Student: Which surface of the target does this binder cover?

Tutor: A mostly helical patch and the neighbouring strands of ArsR2, an arsenic resistance transcriptional regulator from Gammaproteobacteria.

Student: The target sequence is: MNPSLLFKCLSDETRLLSTLLIYTENELCVCELMEALDDSQPKISRHLAQLRSCGLLADRRDRQWVYYRLHPDLGSWVHEILATTAGAEKERLSQALDKLHVMQCRPQSCA

The 72-residue starting minibinder is: MSAAAAYRRFGEKHARILKGFLEEHKGPDMQSPEEKAEHLEIFRDFVTQQLAQLKRMLANGASDEELDAFLQ

Predicted starting complex, target first:
């Protein structure tokens, strides 16, 4: 991962917000991202494919659930950029997190 | 709602979404073959998880309101 690739990978508003949400929550599944961003499954899946292909995200599987998280090999400079950006986007992130935190069927709480 | 009806609605919903996905990949905003494969893999994984969730909801006696919301 180099800075030019990172910024190209994050040049889409939904990819940026998805990455910031995952950074904040540590890992999220597709259904959580759909709820937080109020967006369709095909669009979320396309963005996740792009983020995984550029090396920014990795997935973790737990039974039927697939969680997306920041790639473990990312340098600290990436985490610093995401932290600063999350601060600049605090209001939009807070709105998305509110939707996520009232979601009734998150993986760990879905009966 | 019966289990058969729920599975039929599930299939119809995701068939419609898949059809839209396939039409997107035929249009002028086409992804590379590798991006298409990654995108399709993620779509398949999501549908597999959603099917497992539907099976659990039916086994746990989910209400018609809960099933309707899940299947909309």
């Amino acid at each position: 991962m180099n800075p030019s690739l990172l910024f190209k990978c994050l040049s889409d508003e939904t990819r940026l917000l998805s990455t910031l949400l995952i950074y904040t929550e540590n890992e999220l599944c597709v259904c959580e991202l759909m709820e937080a961003l109020d967006d369709s499954q095909p669009k979320i899946s396309r963005h996740l494919a792009q983020l995984r292909s550029c090396g920014l995200l990795a997935d973790r599987r737990d039974r039927q659930w697939v969680y997306y998280r920041l790639h473990p090999d990312l340098g600290s400079w990436v985490h610093e950029i995401l932290a600063t950006t999350a601060g600049a986007e605090k209001e939009r992130l807070s709105q998305a997190l509110d939707k996520l935190h009232v979601m009734q069927c998150r993986p760990q709480s879905c009966a | 709602m019966s289990a058969a009806a729920a599975y039929r609605r599930f299939g119809e919903k995701h068939a419609r979404i898949l059809k839209g996905f396939l039409e997107e990949h035929k249009g002028p905003d086409m992804q590379s073959p590798e991006e298409k494969a990654e995108h399709l893999e993620i779509f398949r994984d999501f549908v597999t998880q959603q099917l497992a969730q539907l099976k659990r909801m039916l086994a746990n006696g989910a209400s018609d309101e809960e099933l309707d919301a899940f299947l909309q």

How is each round judged?

Tutor: Mutations go into the best binder so far, the baseline, and the variant is compared with it. Structures and outcomes alike are computational, decided by prediction rather than assay.

Student: Is I42->W + F46->L a gain-of-affinity pair?

Tutor: No, predicted affinity falls sharply. On the binder's second helix, I42 sits against target S45, L48, A49, R52 and Y68, while F46 covers target V30, C31, M34 and Q41. The variant cannot be placed reliably, and either change of shape could spoil the fit.

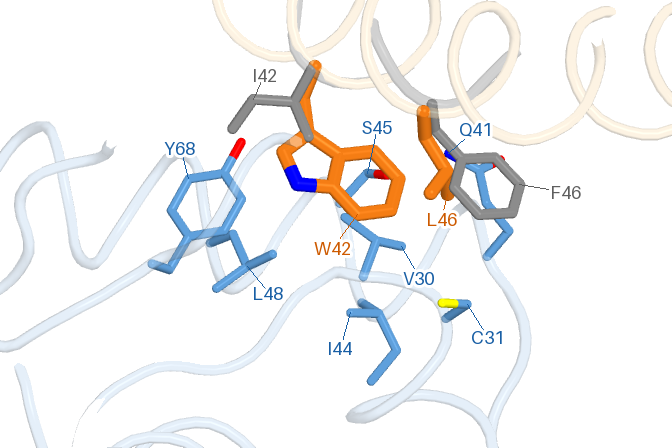
I42->W + F46->L overlaid on the baseline pose near target V30, L48 and Y68, with old side chains gray, new ones orange and target residues blue. The close-ups each come from a single predicted structure, whose polar contacts are dashed; a bond that most other predictions lack is treated as absent in the text.

Student: Is the E38->H + F46->Y variant a stronger binder than the baseline?

Tutor: No, it is predicted to be far weaker, with no dependable pose. Histidine removes the charge that pairs with target R52, and tyrosine adds a hydroxyl to a packed ring. This round cannot separate their effects.

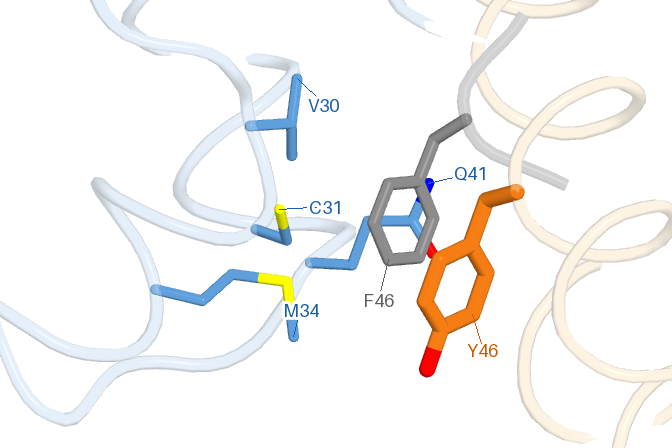
F46->Y beside target V30, C31, M34 and Q41.

Student: Does E24->P + A52->I bring about stronger binding?

Tutor: No, modelled binding weakens. Binder E24 forms a salt bridge with target R46, and A52 touches target Q64. Proline removes that charge and may distort the first helix, but the pose is uncertain and isoleucine could contribute.

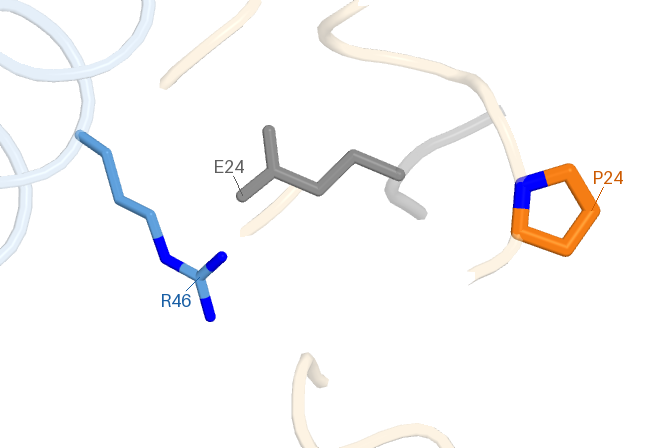
E24->P overlaid on the baseline pose near target R46.

Student: Does F46->L + N60->S give a gain in affinity?

Tutor: No, computed affinity drops steeply, and the placement is unresolved. Binder N60 has no lasting target contact, so losing the aromatic ring against target V30 and C31 is the likelier cause.

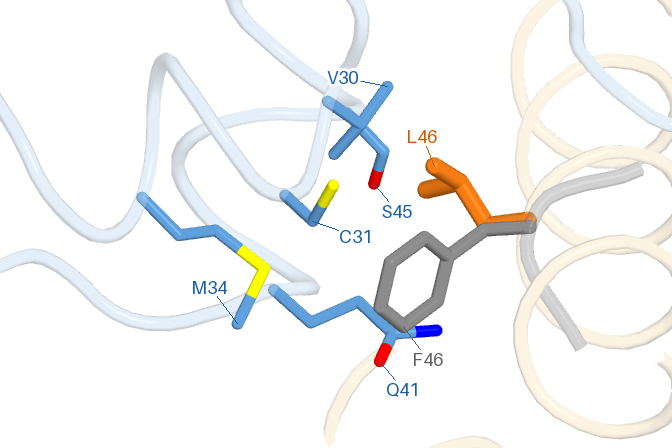
F46->L among target V30, C31, M34 and Q41.

Student: Is the E38->Y variant a stronger binder?

Tutor: No, it is predicted to be weaker. Tyrosine cannot keep the salt bridge to target R52. Its bulk may fit poorly here, though no reliable pose confirms that.

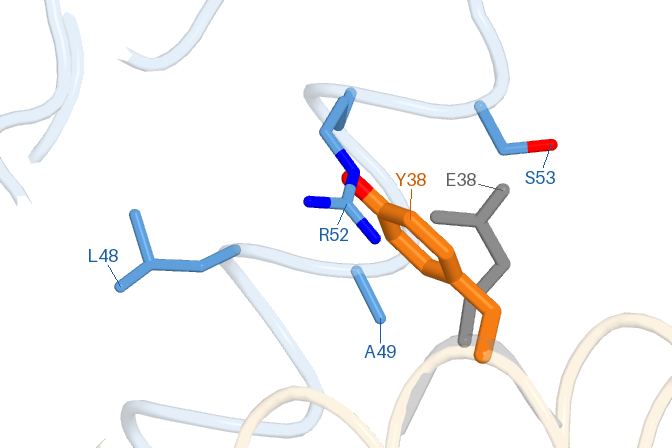
E38->Y overlaid on the baseline pose near target A49 and R52.

Student: Does Q31->E + Q49->M strengthen binding?

Tutor: No, computed binding weakens. The binder's loop residue Q31 rests on target R46, and Q49 on target Q64 and W65. Without a trustworthy new pose, the cause stays open.

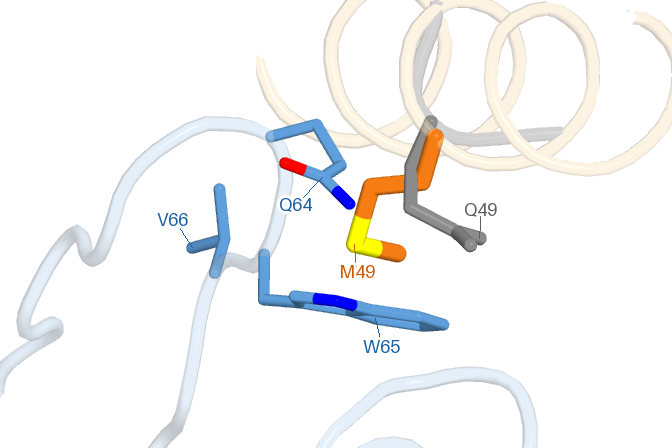
Q49->M beside target Q64, W65 and V66.

Student: Is G27->R + E38->A a gain-of-affinity pair?

Tutor: Yes, predicted affinity improves greatly, making this the baseline. Binder R27 lies against target R46, where glycine has no steady contact, while A38 gives up the salt bridge and only grazes target A49 and R52. Binder F21 gains target Q41, P42 and S45, although binder I17, Q31 and I42 lose some packing. A smaller residue at 38 may let the helices settle, or arginine's packing may outweigh the like charges; neither mutation is isolated.

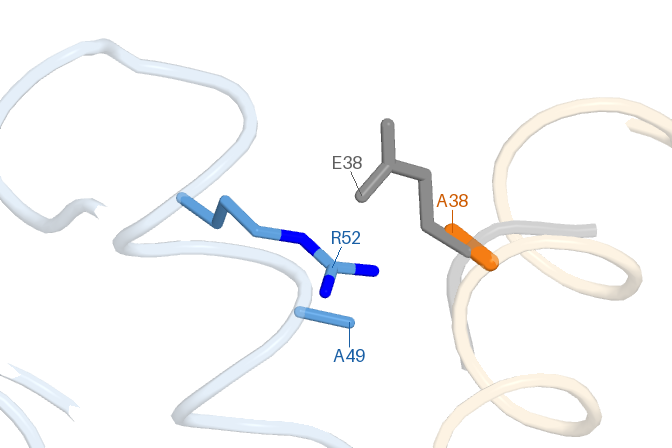
E38->A beside target A49 and R52.

Student: Is I42->T a stronger binder than this baseline?

Tutor: No, far weaker in the prediction. Isoleucine fits against target S45, L48 and A49, whereas threonine just brushes target S45, R52 and Y68. The patch apparently needs nonpolar bulk, and a new salt bridge from binder D29 to target R46 does not compensate.

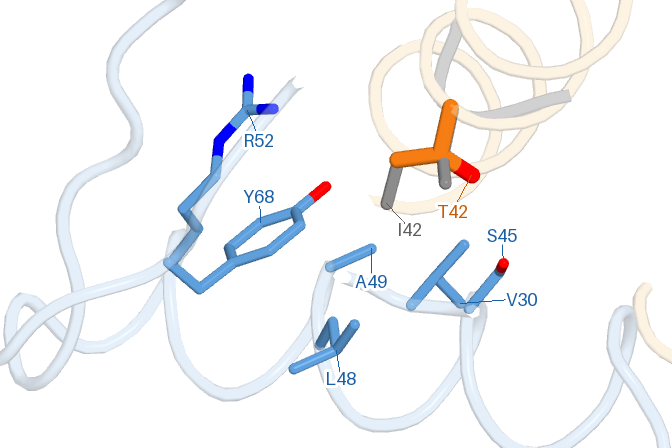
I42->T among target S45, L48, A49 and Y68.

Student: Does I17->Y + G20->I bring about stronger binding?

Tutor: No, modelled binding weakens greatly. Both original residues skim target P42. In the shifted pose, Y17 meets target R52 and I20 grazes target A49 and R52, while binder F21 and E24 lose packing. The added bulk may displace the first helix.

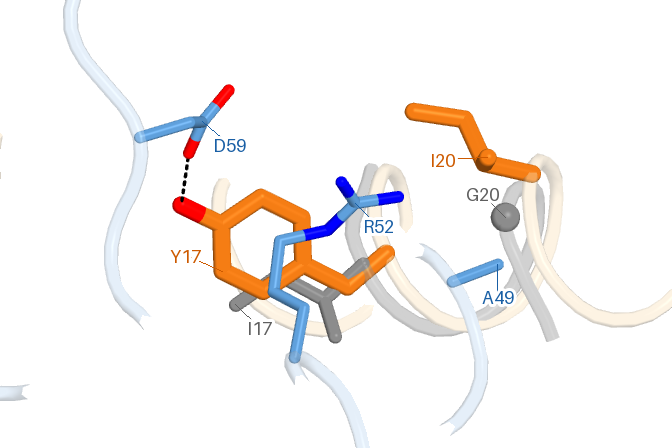
I17->Y + G20->I near target A49 and R52, with the old binder overlaid on the new pose.

Student: Does I17->L + R56->E raise affinity?

Tutor: No, predicted affinity is about unchanged, so the baseline stays. L17 sits more firmly on target P42, and E56 turns a glancing contact with target Q64 into a hydrogen bond. Binder F21 loses its packing, however, which may cancel the gains.

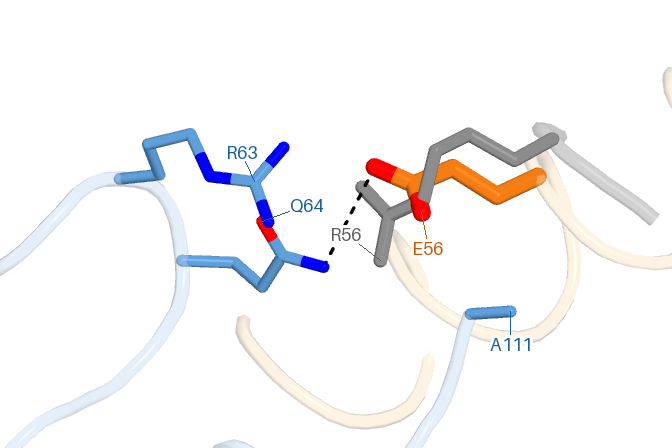
R56->E near target R63, Q64 and A111.

Student: Is the E35->L variant a stronger binder?

Tutor: Yes, it is predicted to be stronger and becomes the baseline. Glutamate has no steady partner, but leucine rests on target A49 and Q50, probably extending the nonpolar contact. Binder D29 and M30 also engage target Q50, and binder I17 reaches target Q41.

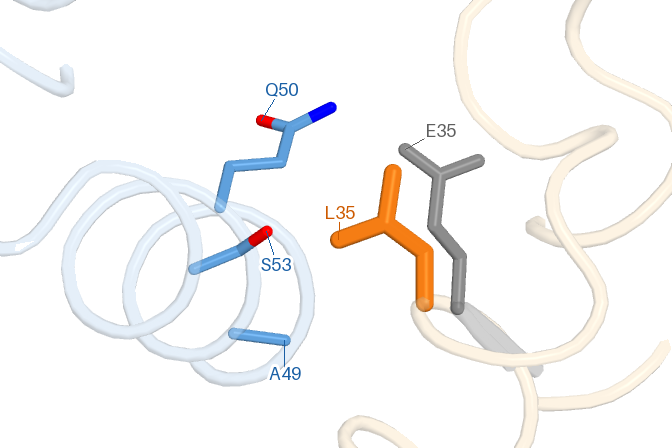
E35->L beside target A49, Q50 and S53.

Student: Does R27->M + F46->R produce stronger binding?

Tutor: No, computed binding is much weaker, with no credible pose. Methionine removes a like charge beside target R46, but the new arginine replaces a ring lying on target V30, C31 and Q41. Burying charge on that largely nonpolar patch is probably costly.

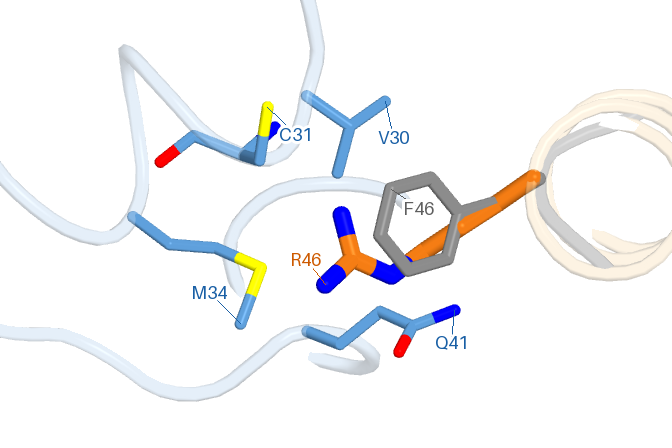
F46->R overlaid on the baseline pose near target V30, C31 and M34.

Student: Is F21->Y + D29->N a gain-of-affinity pair?

Tutor: No, predicted affinity falls a long way. Y21 keeps target P42 and S45 but loses target Q41, and N29 lacks aspartate's hydrogen bond to target Q50. The pose shifts, and binder F46 leaves target V30. Either modest chemical change could be responsible.

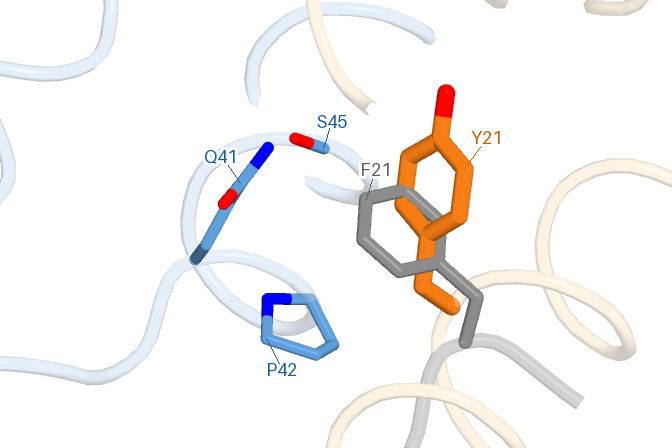
F21->Y beside target Q41, P42 and S45.

Student: Is the E24->T + M30->E variant a stronger binder?

Tutor: No, it is expected to be far weaker. Binder E24 touches target P42 and K43 and pairs with target R46, while M30 covers target R46 and Q50. Losing that salt bridge and methionine's packing may loosen this region, though the new arrangement is uncertain.

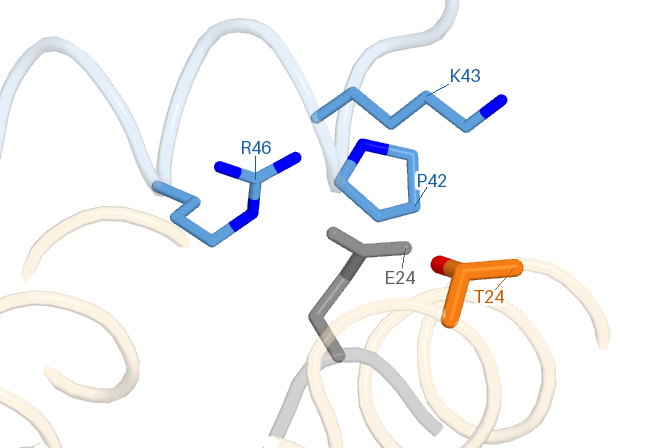
E24->T overlaid on the baseline pose near target P42, K43 and R46.

Student: Does F21->V + F46->Y bring about stronger binding?

Tutor: Yes, stronger binding is predicted, and both mutations join the baseline. The smaller V21 keeps only target P42, while Y46 retains target V30, C31 and Q41 and adds M34. New hydrogen bonds link binder H39 to target S45, and binder R56 to the backbone of target A111. The same tyrosine fares badly alongside E38->H, so either histidine causes that loss or tyrosine's value depends on its setting.

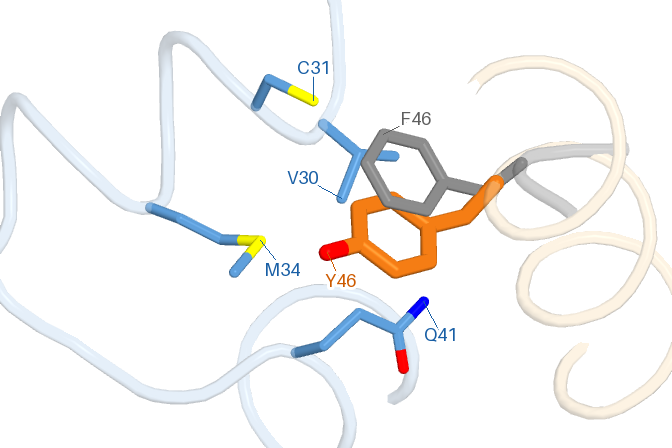
F46->Y among target V30, C31, M34 and Q41.

Student: Is Q49->Y a gain-of-affinity substitution?

Tutor: No, it greatly reduces computed affinity. The ring keeps target W65 but trades target Q64 for C31 and P107, and binder R56 loses its hydrogen bond. Despite the new packing, this edge seems to suit the slimmer glutamine.

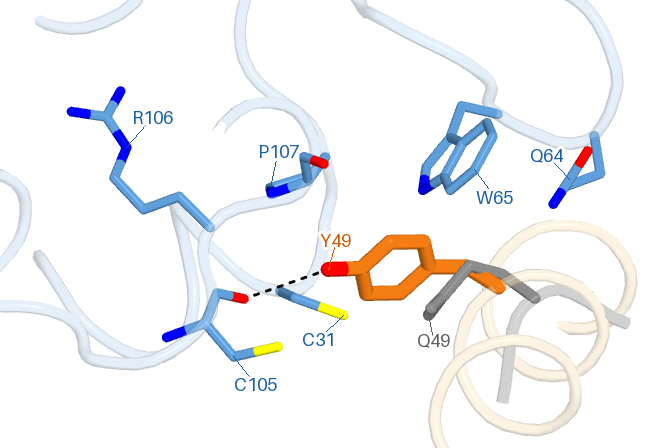
Q49->Y near target C31, Q64, W65 and P107.

Student: Is the I17->M + H39->L variant a stronger binder?

Tutor: No, weaker in the prediction. M17 covers target Q41 and P42 as isoleucine does. L39 still touches target S45 and R46, but cannot make histidine's hydrogen bonds to target S45 and the backbone of P42 and R46, which plausibly explains the loss.

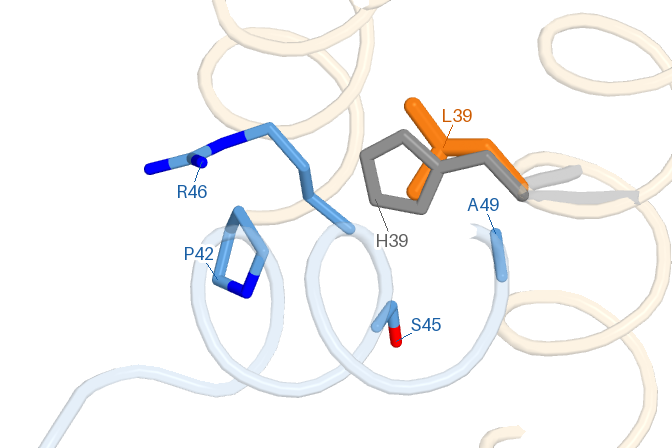
H39->L beside target P42, S45 and R46.

Student: Does I42->V + D45->N strengthen binding?

Tutor: No, modelled binding weakens sharply. Valine shortens the side chain facing target L48 and Y68, and asparagine removes the charge paired with target R61. Both land elsewhere, V42 on target F7 and T85, and N45 on target T84 and T85, suggesting that the original anchoring is lost.

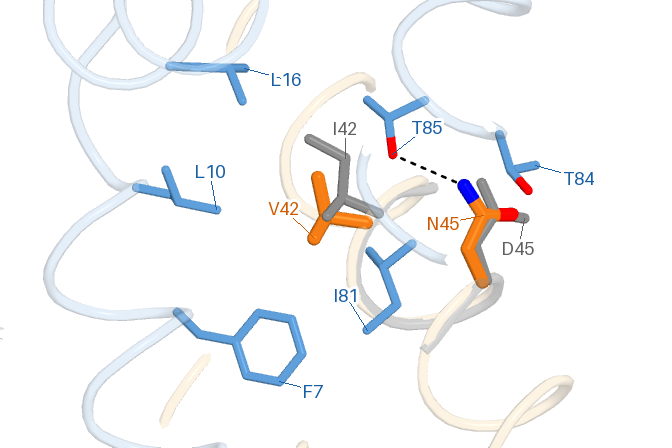
I42->V + D45->N near target F7, T84 and T85, with the old binder overlaid on the new pose.

Student: Which design is best overall?

Tutor: The one carrying F21->V + G27->R + E35->L + E38->A + F46->Y. It has a confidently modelled interface and is predicted to bind far better than the start.

Its sequence is: MSAAAAYRRFGEKHARILKGVLEEHKRPDMQSPELKAAHLEIFRDYVTQQLAQLKRMLANGASDEELDAFLQ

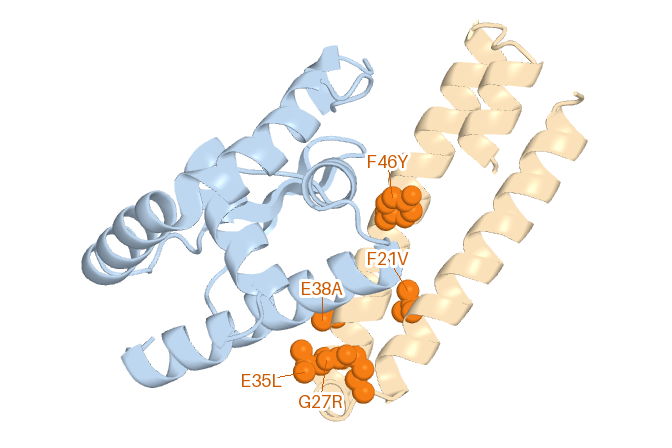
The final complex, with the target pale blue, the binder pale orange and side chains that differ from the start as orange spheres.

Student: What does this target want from a binder?

Tutor: The predictions favor a second helix with isoleucine at 42 against target L48 and Y68, an aromatic ring at 46 over target V30 and C31, and leucine at 35 by target Q50. Around these, they favor binder H39 for hydrogen bonds, acidic E24 and D45 facing target R46 and R61, and glutamine at 49, although the evidence for the first three comes from paired mutations.

Alanine at 38 with arginine at 27 is also favored, so not every salt bridge needs keeping. The predictions argue against a small polar residue at 42 and tyrosine at 38 or 49. Less directly, they discourage leucine or arginine at 46, proline at 24, and enlarging 17 and 20 together.